# Designing a nanobody against a Streptomyces VOC domain-containing protein

Target, a VOC domain-containing protein from Streptomyces: MPHLDFYAHVATRGDVLGVGIGAQPADWEAALGTDFLDVEDRGLLRRDYGLVELSFQEDDGAWPCFGVSVQVHRLRQGTESSVPAALRGVYGAFKARPGFEGLATAIAERGCSVEAETDGNGTAGDMHRYRVPESGVTIFVCADEEDAQGQSGEIWRLSVPPTWWREAG

Starting nanobody, numbered sequentially rather than by antibody convention: EVQLVESGGGLVQPGGSLRLSCAASGFTISSYSMSWVRQAPGKGLEWVSYISAGGNRRNYADSVKGRFTISRDNSKNTLYLQMNSLRAEDTASYYCARFELDFTPIDVWGQGTLVTVSS

The two are predicted to dock like this:
Amino acid sequence: MPHLDFYAHVATRGDVLGVGIGAQPADWEAALGTDFLDVEDRGLLRRDYGLVELSFQEDDGAWPCFGVSVQVHRLRQGTESSVPAALRGVYGAFKARPGFEGLATAIAERGCSVEAETDGNGTAGDMHRYRVPESGVTIFVCADEEDAQGQSGEIWRLSVPPTWWREAG
Amino acid sequence: EVQLVESGGGLVQPGGSLRLSCAASGFTISSYSMSWVRQAPGKGLEWVSYISAGGNRRNYADSVKGRFTISRDNSKNTLYLQMNSLRAEDTASYYCARFELDFTPIDVWGQGTLVTVSS
Repeated sequence: MPHLDFYAHVATRGDVLGVGIGAQPADWEAALGTDFLDVEDRGLLRRDYGLVELSFQEDDGAWPCFGVSVQVHRLRQGTESSVPAALRGVYGAFKARPGFEGLATAIAERGCSVEAETDGNGTAGDMHRYRVPESGVTIFVCADEEDAQGQSGEIWRLSVPPTWWREAG
Repeated sequence: EVQLVESGGGLVQPGGSLRLSCAASGFTISSYSMSWVRQAPGKGLEWVSYISAGGNRRNYADSVKGRFTISRDNSKNTLYLQMNSLRAEDTASYYCARFELDFTPIDVWGQGTLVTVSS
């Protein structure tokens, strides 16, 4: 399952190439490079590397990362244009439509669990939600075809929350 | 047009209470995870509270746990923050925010409403 190794790492460890929540924009730049688009508004900074999207919050002159979004659905637009070179160098080739069943197996092989989200909504954006309790990561999986190219069971997104939001309230 | 409008801020004494409202238009509030965030003068944003799209997950910053309650009224398309036992350190501009999906990124937020806690 080499093409799922990145997602399984993020799902179980909550980091990208050793960089995660709390890291500064410069730390992320050292890991993922300079090929990004920034949008800043009112002390929030969104940094878009394609597959990986980062959220930073201004705090007393620093900019700690508070969220990491792995936008898996963007791979349908082209894996070379969506995947940072640093990730291709470590993880090799990325598939356009990775499946959740394989990811759940890879997570279990790493000693973590996957639990269905019990939020009661059931269909937020017509997706199945799963949580990895050990890391707090949420995995969004296509439940039905929401666009012409989506298939049930395809990974839509992984979300790494801030540490203070990892537990159900 | 997608819009969030906060209201209910004002001047209140320590120990007092306020209820903030956030009226949403252009989208259905129960389809998104929502938060209250605040910005004290000269400081960065602080997450205050979160409610999931389904309404069953609710989180609070440690600084407000037990004092603040997030809620929503889907029939009015409105998010609320009940703030009790207010302290001087709660003085801030309060914003409601819509998350694109779950916790990040924030894609829509309002103009804010000022809460001042002072004797």

All structures and outcomes here come from computation, and none from measurement.

## Mutant 1

Problem: The starting nanobody is the incumbent. How do p.Asp102Leu and p.Pro105Trp in CDR3 affect it?

Solution: Predicted affinity falls. In the incumbent, Asp102 hydrogen-bonds to target Thr138 and touches Phe140, while Pro105 rests against target Arg46. Leucine cannot make that bond and tryptophan may be too bulky, but the mutant's placement is uncertain.

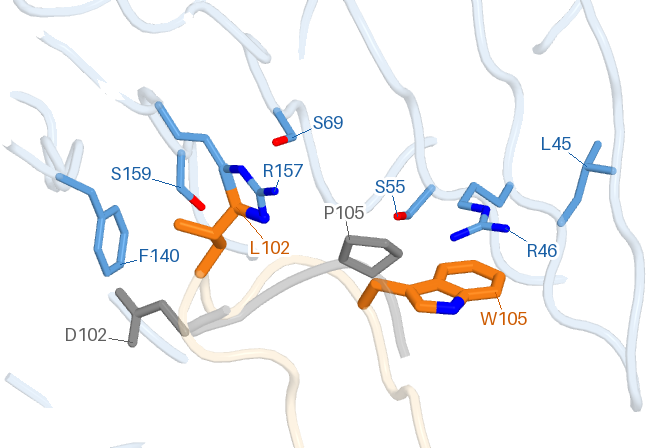
Mutations p.Asp102Leu and p.Pro105Trp near target Arg46, Phe140 and Arg157, with old side chains gray, new ones orange and target residues blue. In every panel, a dashed line is a polar contact in that particular model; the description keeps to bonds found in a majority of the models.

## Mutant 2

Problem: What follows from p.Gly54Asn and p.Asn59Arg in CDR2, plus p.Phe103Ser in CDR3?

Solution: The mutant ranks lower. Gly54's backbone originally bonds to target Asp119, Asn59 touches target Trp165, and Phe103 covers target Pro161 and Trp165. Serine probably gives up hydrophobic packing, though no dependable model confirms this.

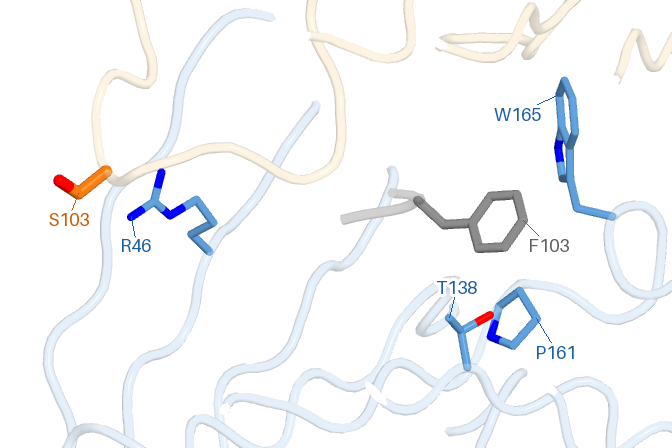
Mutation p.Phe103Ser, overlaid on the incumbent's pose, near target Pro161 and Trp165.

## Mutant 3

Problem: How does the pair p.Asn56Gly (CDR2) and p.Leu101Arg (CDR3) fare?

Solution: Predicted affinity falls sharply, and the binding geometry is unresolved. Asn56 normally contacts target Asp119, and Leu101 lies against target Phe140 and Arg157. A new positive charge beside that arginine may be repelled.

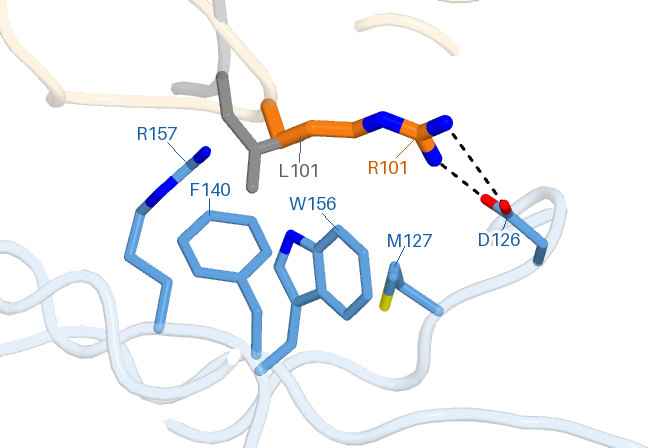
Mutation p.Leu101Arg near target Phe140, Trp156 and Arg157.

## Mutant 4

Problem: What about two conservative mutations, p.Arg57Lys (CDR2) and p.Asp102Asn?

Solution: The predicted effect is negative. The incumbent's Arg57 forms a salt bridge with target Glu117. Lysine keeps its charge, whereas asparagine neutralizes position 102, which may matter near target Arg157. Without a reliable complex, this remains conjecture.

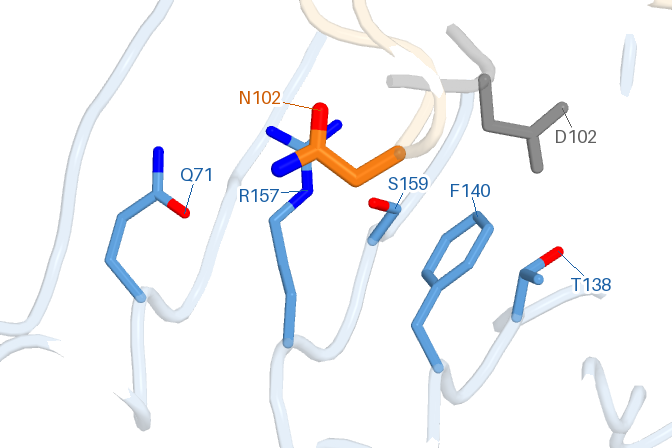
Mutation p.Asp102Asn, overlaid on the incumbent's pose, near target Thr138 and Arg157.

## Mutant 5

Problem: What happens when p.Tyr50Phe and p.Arg58Val in CDR2 join p.Asp102Ser?

Solution: The mutant is predicted to bind worse and cannot be placed securely. Tyr50, which leans on target Trp165, loses its hydroxyl, and Arg58 has no lasting contact to lose. Removing Asp102's carboxylate is again a possible cause.

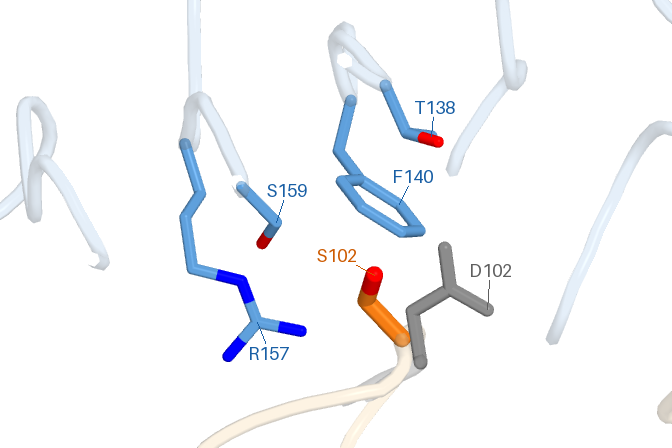
Mutation p.Asp102Ser near target Thr138, Phe140 and Arg157.

## Mutant 6

Problem: Where do p.Ser30Ala (CDR1) and p.Asp107Leu (CDR3) leave the design?

Solution: They are predicted to be damaging. Ser30 has no regular partner and Asp107 only grazes target Arg46, so the old contacts explain little, and the new ones are uncertain.

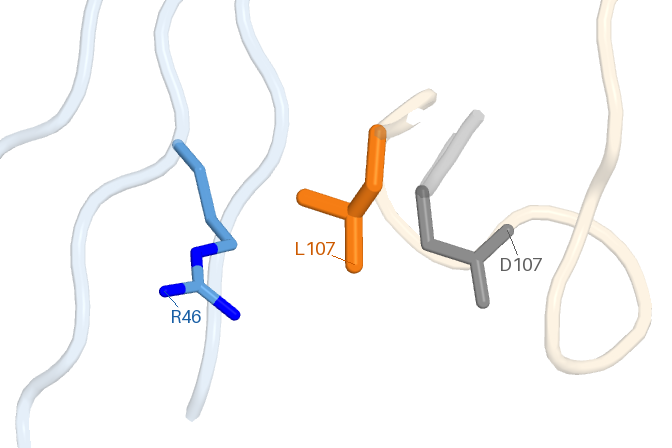
Mutation p.Asp107Leu near target Arg46.

## Mutant 7

Problem: What do two leucines, p.Arg57Leu and p.Phe103Leu, do?

Solution: The mutant ranks far lower, with no trustworthy arrangement. Leucine cannot keep Arg57's bridge to target Glu117, and may fit target Pro161 and Trp165 less well than Phe103. This pair cannot separate the two effects.

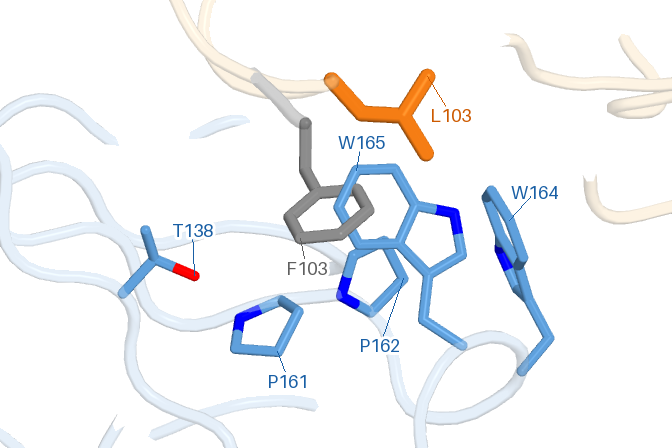
Mutation p.Phe103Leu near target Pro161, Trp164 and Trp165.

## Mutant 8

Problem: How does p.Gly54Asn fare alongside p.Leu101Val?

Solution: Predicted affinity falls. Gly54 gains a side chain near target Asp119, while the shorter valine may not reach target Phe140 and Arg157 as Leu101 does. The model is too uncertain to check either.

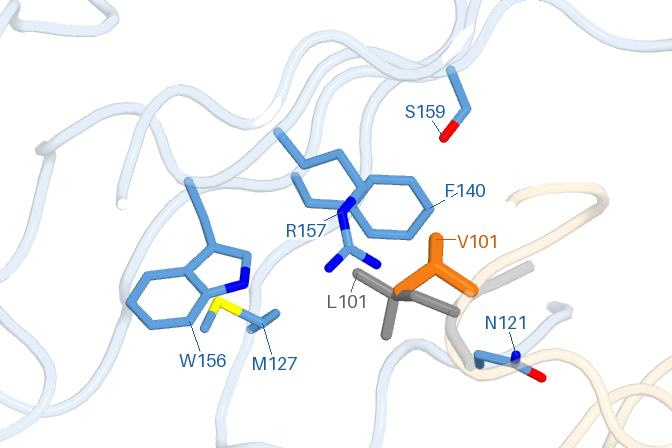
Mutation p.Leu101Val near target Phe140 and Arg157.

## Mutant 9

Problem: What results from p.Tyr50Arg with the CDR3 mutations p.Glu100Pro and p.Asp107Asn?

Solution: The predicted effect is strongly negative, and no convincing complex emerges. Tyr50's ring against target Trp165 goes, as does Glu100's salt bridge with target Arg157. Shedding two acids and adding a base probably suits this arginine-rich surface poorly.

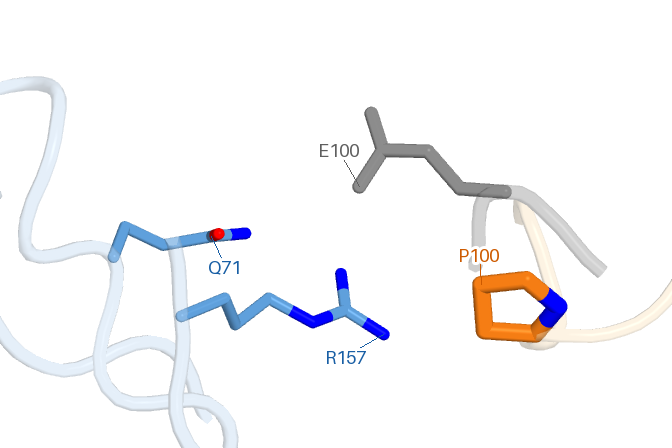
Mutation p.Glu100Pro, overlaid on the incumbent's pose, near target Gln71 and Arg157.

## Mutant 10

Problem: How do p.Tyr50Val, p.Leu101Pro and p.Asp102Glu compare with the incumbent?

Solution: This combination is predicted to bind much worse, in an undetermined orientation. Valine offers target Trp165 less surface, and glutamate lengthens the side chain facing target Thr138. Proline lacks an amide hydrogen and may disrupt Leu101's backbone bond to target Arg157.

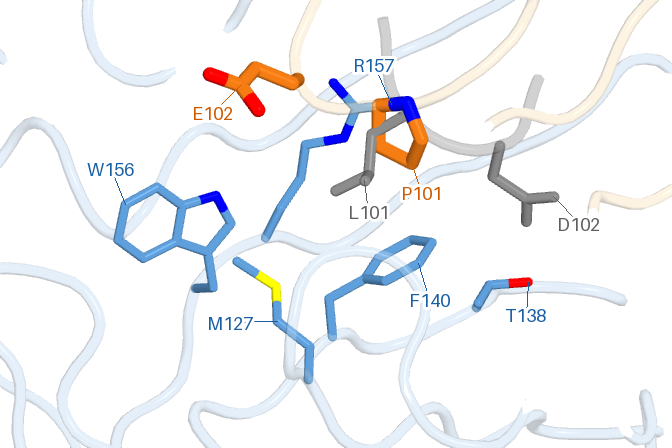
Mutations p.Asp102Glu and p.Leu101Pro, overlaid on the incumbent's pose, near target Thr138, Phe140 and Arg157.

## Mutant 11

Problem: What is the effect of p.Ser52Asn (CDR2) with p.Pro105Asp?

Solution: They are predicted to be tolerated, ranking about level, and the incumbent stays. Asp105 trades proline's contact with target Arg46 for a salt bridge to Arg157, and binder Asp102 gains a bond to target Ser159. However, Asn52 only brushes target Asp119, which serine hydrogen-bonds, and binder Thr104 loses contacts with target Phe66 and Arg157. Gains and losses seem to cancel.

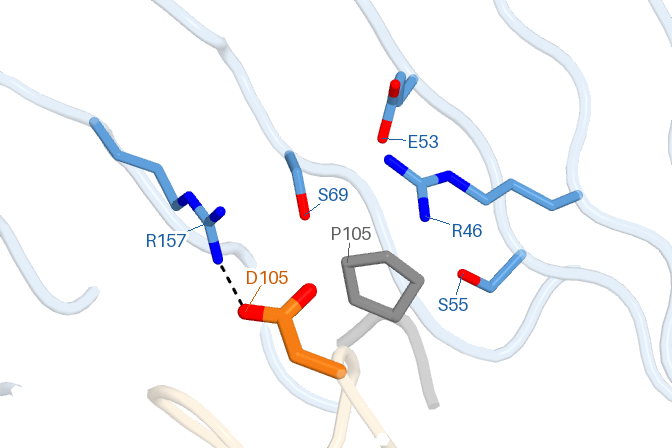
Mutation p.Pro105Asp near target Arg46, Glu53 and Arg157.

## Mutant 12

Problem: What comes of p.Asn56Ser, p.Leu101Pro and p.Thr104Ser?

Solution: Predicted affinity falls steeply, leaving the fit unclear. Asn56 shrinks beside target Asp119, and Thr104, which sits on target Phe66 and Gly67, loses a methyl group. Proline at 101 is again suspect, though never tested alone.

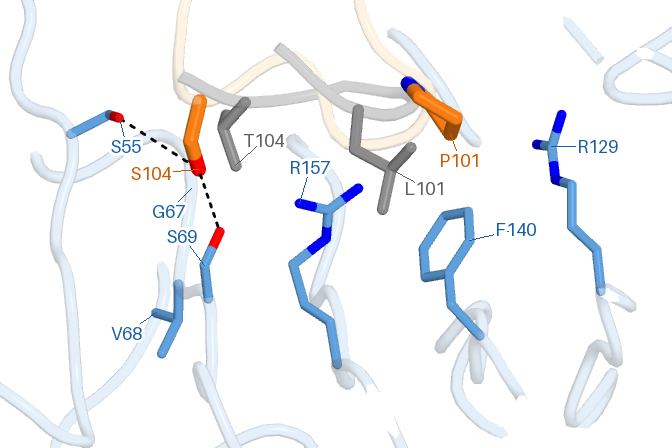
Mutations p.Thr104Ser and p.Leu101Pro near target Gly67, Ser69, Phe140 and Arg157.

## Mutant 13

Problem: What happens when p.Gly54Asn and p.Arg57Leu are paired?

Solution: Predicted affinity is essentially unchanged, so the incumbent remains. Asn54 touches target Gly120 in place of the bond to Asp119. Leu57 abandons target Glu117 and Asp119, but also removes a positive charge near Arg131. Binder Asp102 gains bonds to target Arg157 and Ser159, perhaps compensating. This suggests that the partner mutations matter in mutants 2, 7 and 8.

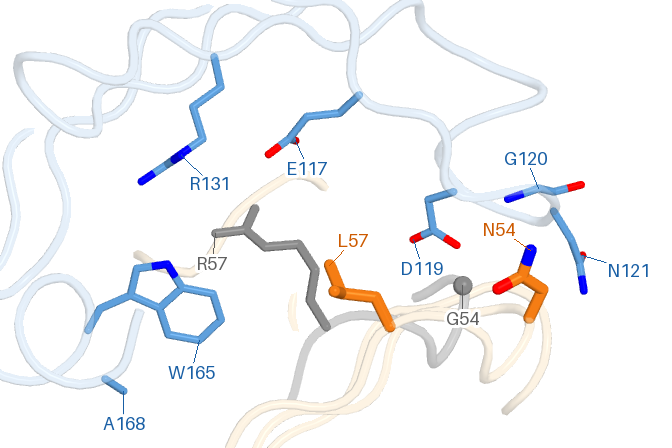
Mutations p.Arg57Leu and p.Gly54Asn near target Glu117, Asp119, Gly120 and Arg131.

## Mutant 14

Problem: How does CDR3 respond to p.Leu101Asp and p.Phe103Pro?

Solution: The mutant ranks lower, and its contacts cannot be trusted. Both mutations remove large nonpolar side chains, probably weakening packing against target Phe140, Pro161 and Trp165, even though aspartate complements Arg157 in charge.

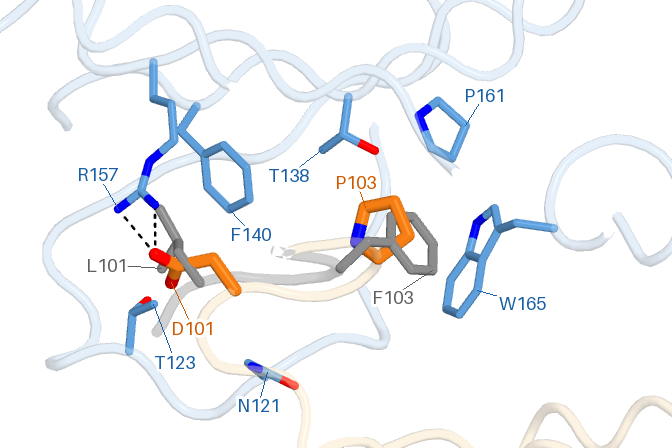
Mutations p.Phe103Pro and p.Leu101Asp near target Phe140, Arg157, Pro161 and Trp165.

## Mutant 15

Problem: What do two tyrosines, p.Asn59Tyr and p.Leu101Tyr, do?

Solution: Predicted affinity rises, and this mutant becomes the incumbent. Tyr59 lies against target Trp164 and Ala168, whereas asparagine touches Trp165. Tyr101 keeps leucine's packing with target Phe140 and Arg157 and adds a hydrogen bond to Trp156, though binder Asp102 leaves Phe140. Broad rings plausibly suit both aromatic patches, but their contributions cannot be separated.

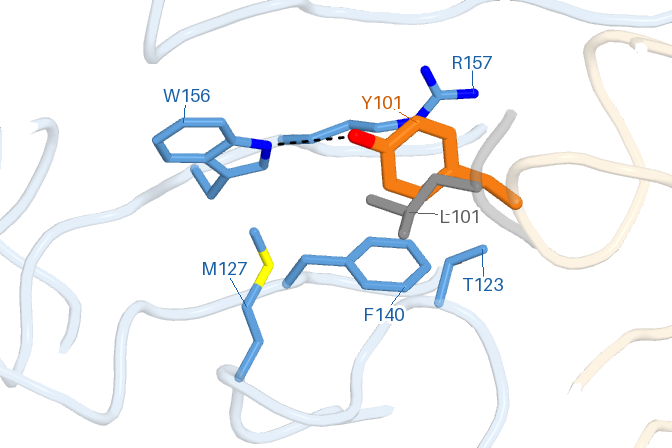
Mutation p.Leu101Tyr near target Phe140, Trp156 and Arg157.

## Mutant 16

Problem: How do p.Phe103Ile and p.Pro105Leu affect the new incumbent?

Solution: The pair is predicted to be advantageous and is carried forward. Ile103 retains target Pro161, Pro162 and Trp165, exchanging Ser159 and Val160 for Phe66 and Trp164. Leu105, like proline, rests on target Arg46. Binder Asp102 swaps a bridge to target Arg129 for a bond to Ser159, and binder Thr104 loses contacts. Given mutant 7's leucine, side-chain shape may matter at 103, or the loop may simply settle differently.

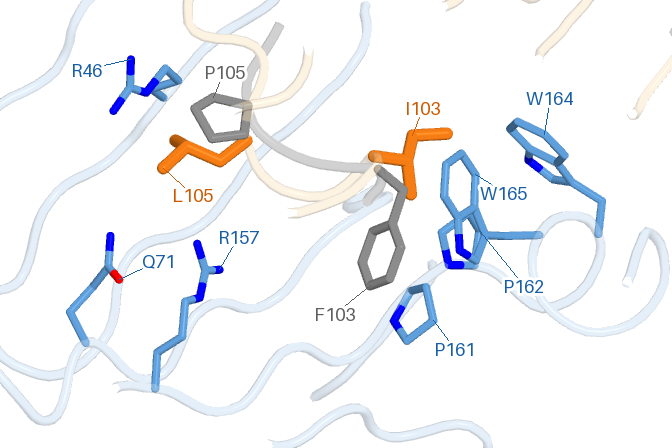
Mutations p.Phe103Ile and p.Pro105Leu near target Arg46, Pro161, Trp164 and Trp165.

## Mutant 17

Problem: What follows from adding p.Ser33Tyr (CDR1), p.Gly54Ser and p.Arg58Ile?

Solution: The mutant is predicted to bind better and replaces the incumbent. Where Ser33 has no steady partner, Tyr33 hydrogen-bonds to target Asp119 and Arg129 and packs against both and Trp165. Ser54 keeps the backbone bond to target Asp119 and adds another through its hydroxyl. Position 58 still makes no lasting contact. The new bonds probably help, though no mutation is isolated.

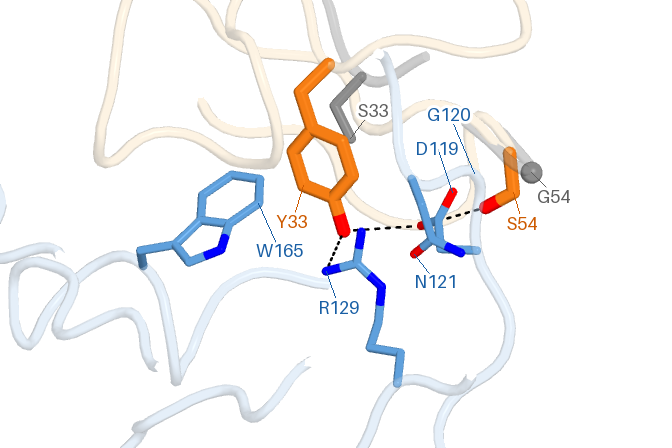
Mutations p.Ser33Tyr and p.Gly54Ser near target Asp119, Arg129 and Trp165.

## What the target wants

The best design overall, mutant 17, has this sequence: EVQLVESGGGLVQPGGSLRLSCAASGFTISSYYMSWVRQAPGKGLEWVSYISASGNRIYYADSVKGRFTISRDNSKNTLYLQMNSLRAEDTASYYCARFEYDITLIDVWGQGTLVTVSS

It carries the mutations of mutants 15, 16 and 17, ranks far above the start, and has a confidently predicted interface.

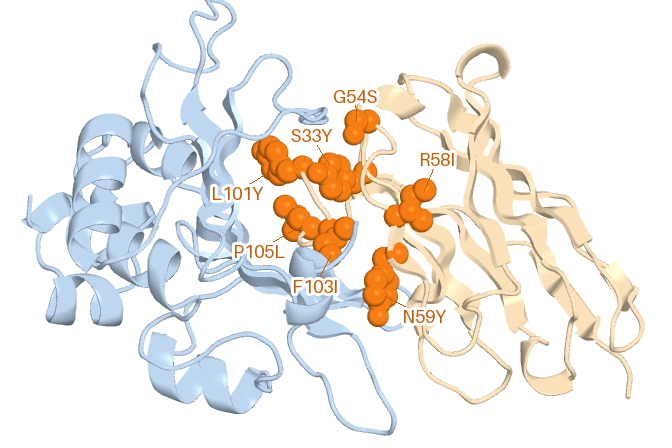
The whole final complex, with the target pale blue, the binder pale orange and side chains that differ from the start as orange spheres.

The predictions favor hydrophobic cover for target Pro161, Pro162, Trp164 and Trp165, supplied by binder Ile103, Tyr50 and Tyr59. They favor tyrosine at binder 101, against target Phe140, Trp156 and Arg157, beside an aspartate at 102 that bonds to Arg157 and Ser159. Target Asp119 suits hydroxyl donors, here binder Tyr33, Ser52 and Ser54. Binder Leu105 covers target Arg46, while Ile106 and framework Leu45, Trp47 and Trp109 surround target Leu44.

The predictions disfavor combinations that put a small, charged or proline residue at binder 101, put serine, proline or leucine at 103, or replace Tyr50, Asp102 or Asp107. Binder Arg57's original salt bridge appears dispensable. Because every mutant carries several mutations, these preferences are inferences rather than single-residue rules.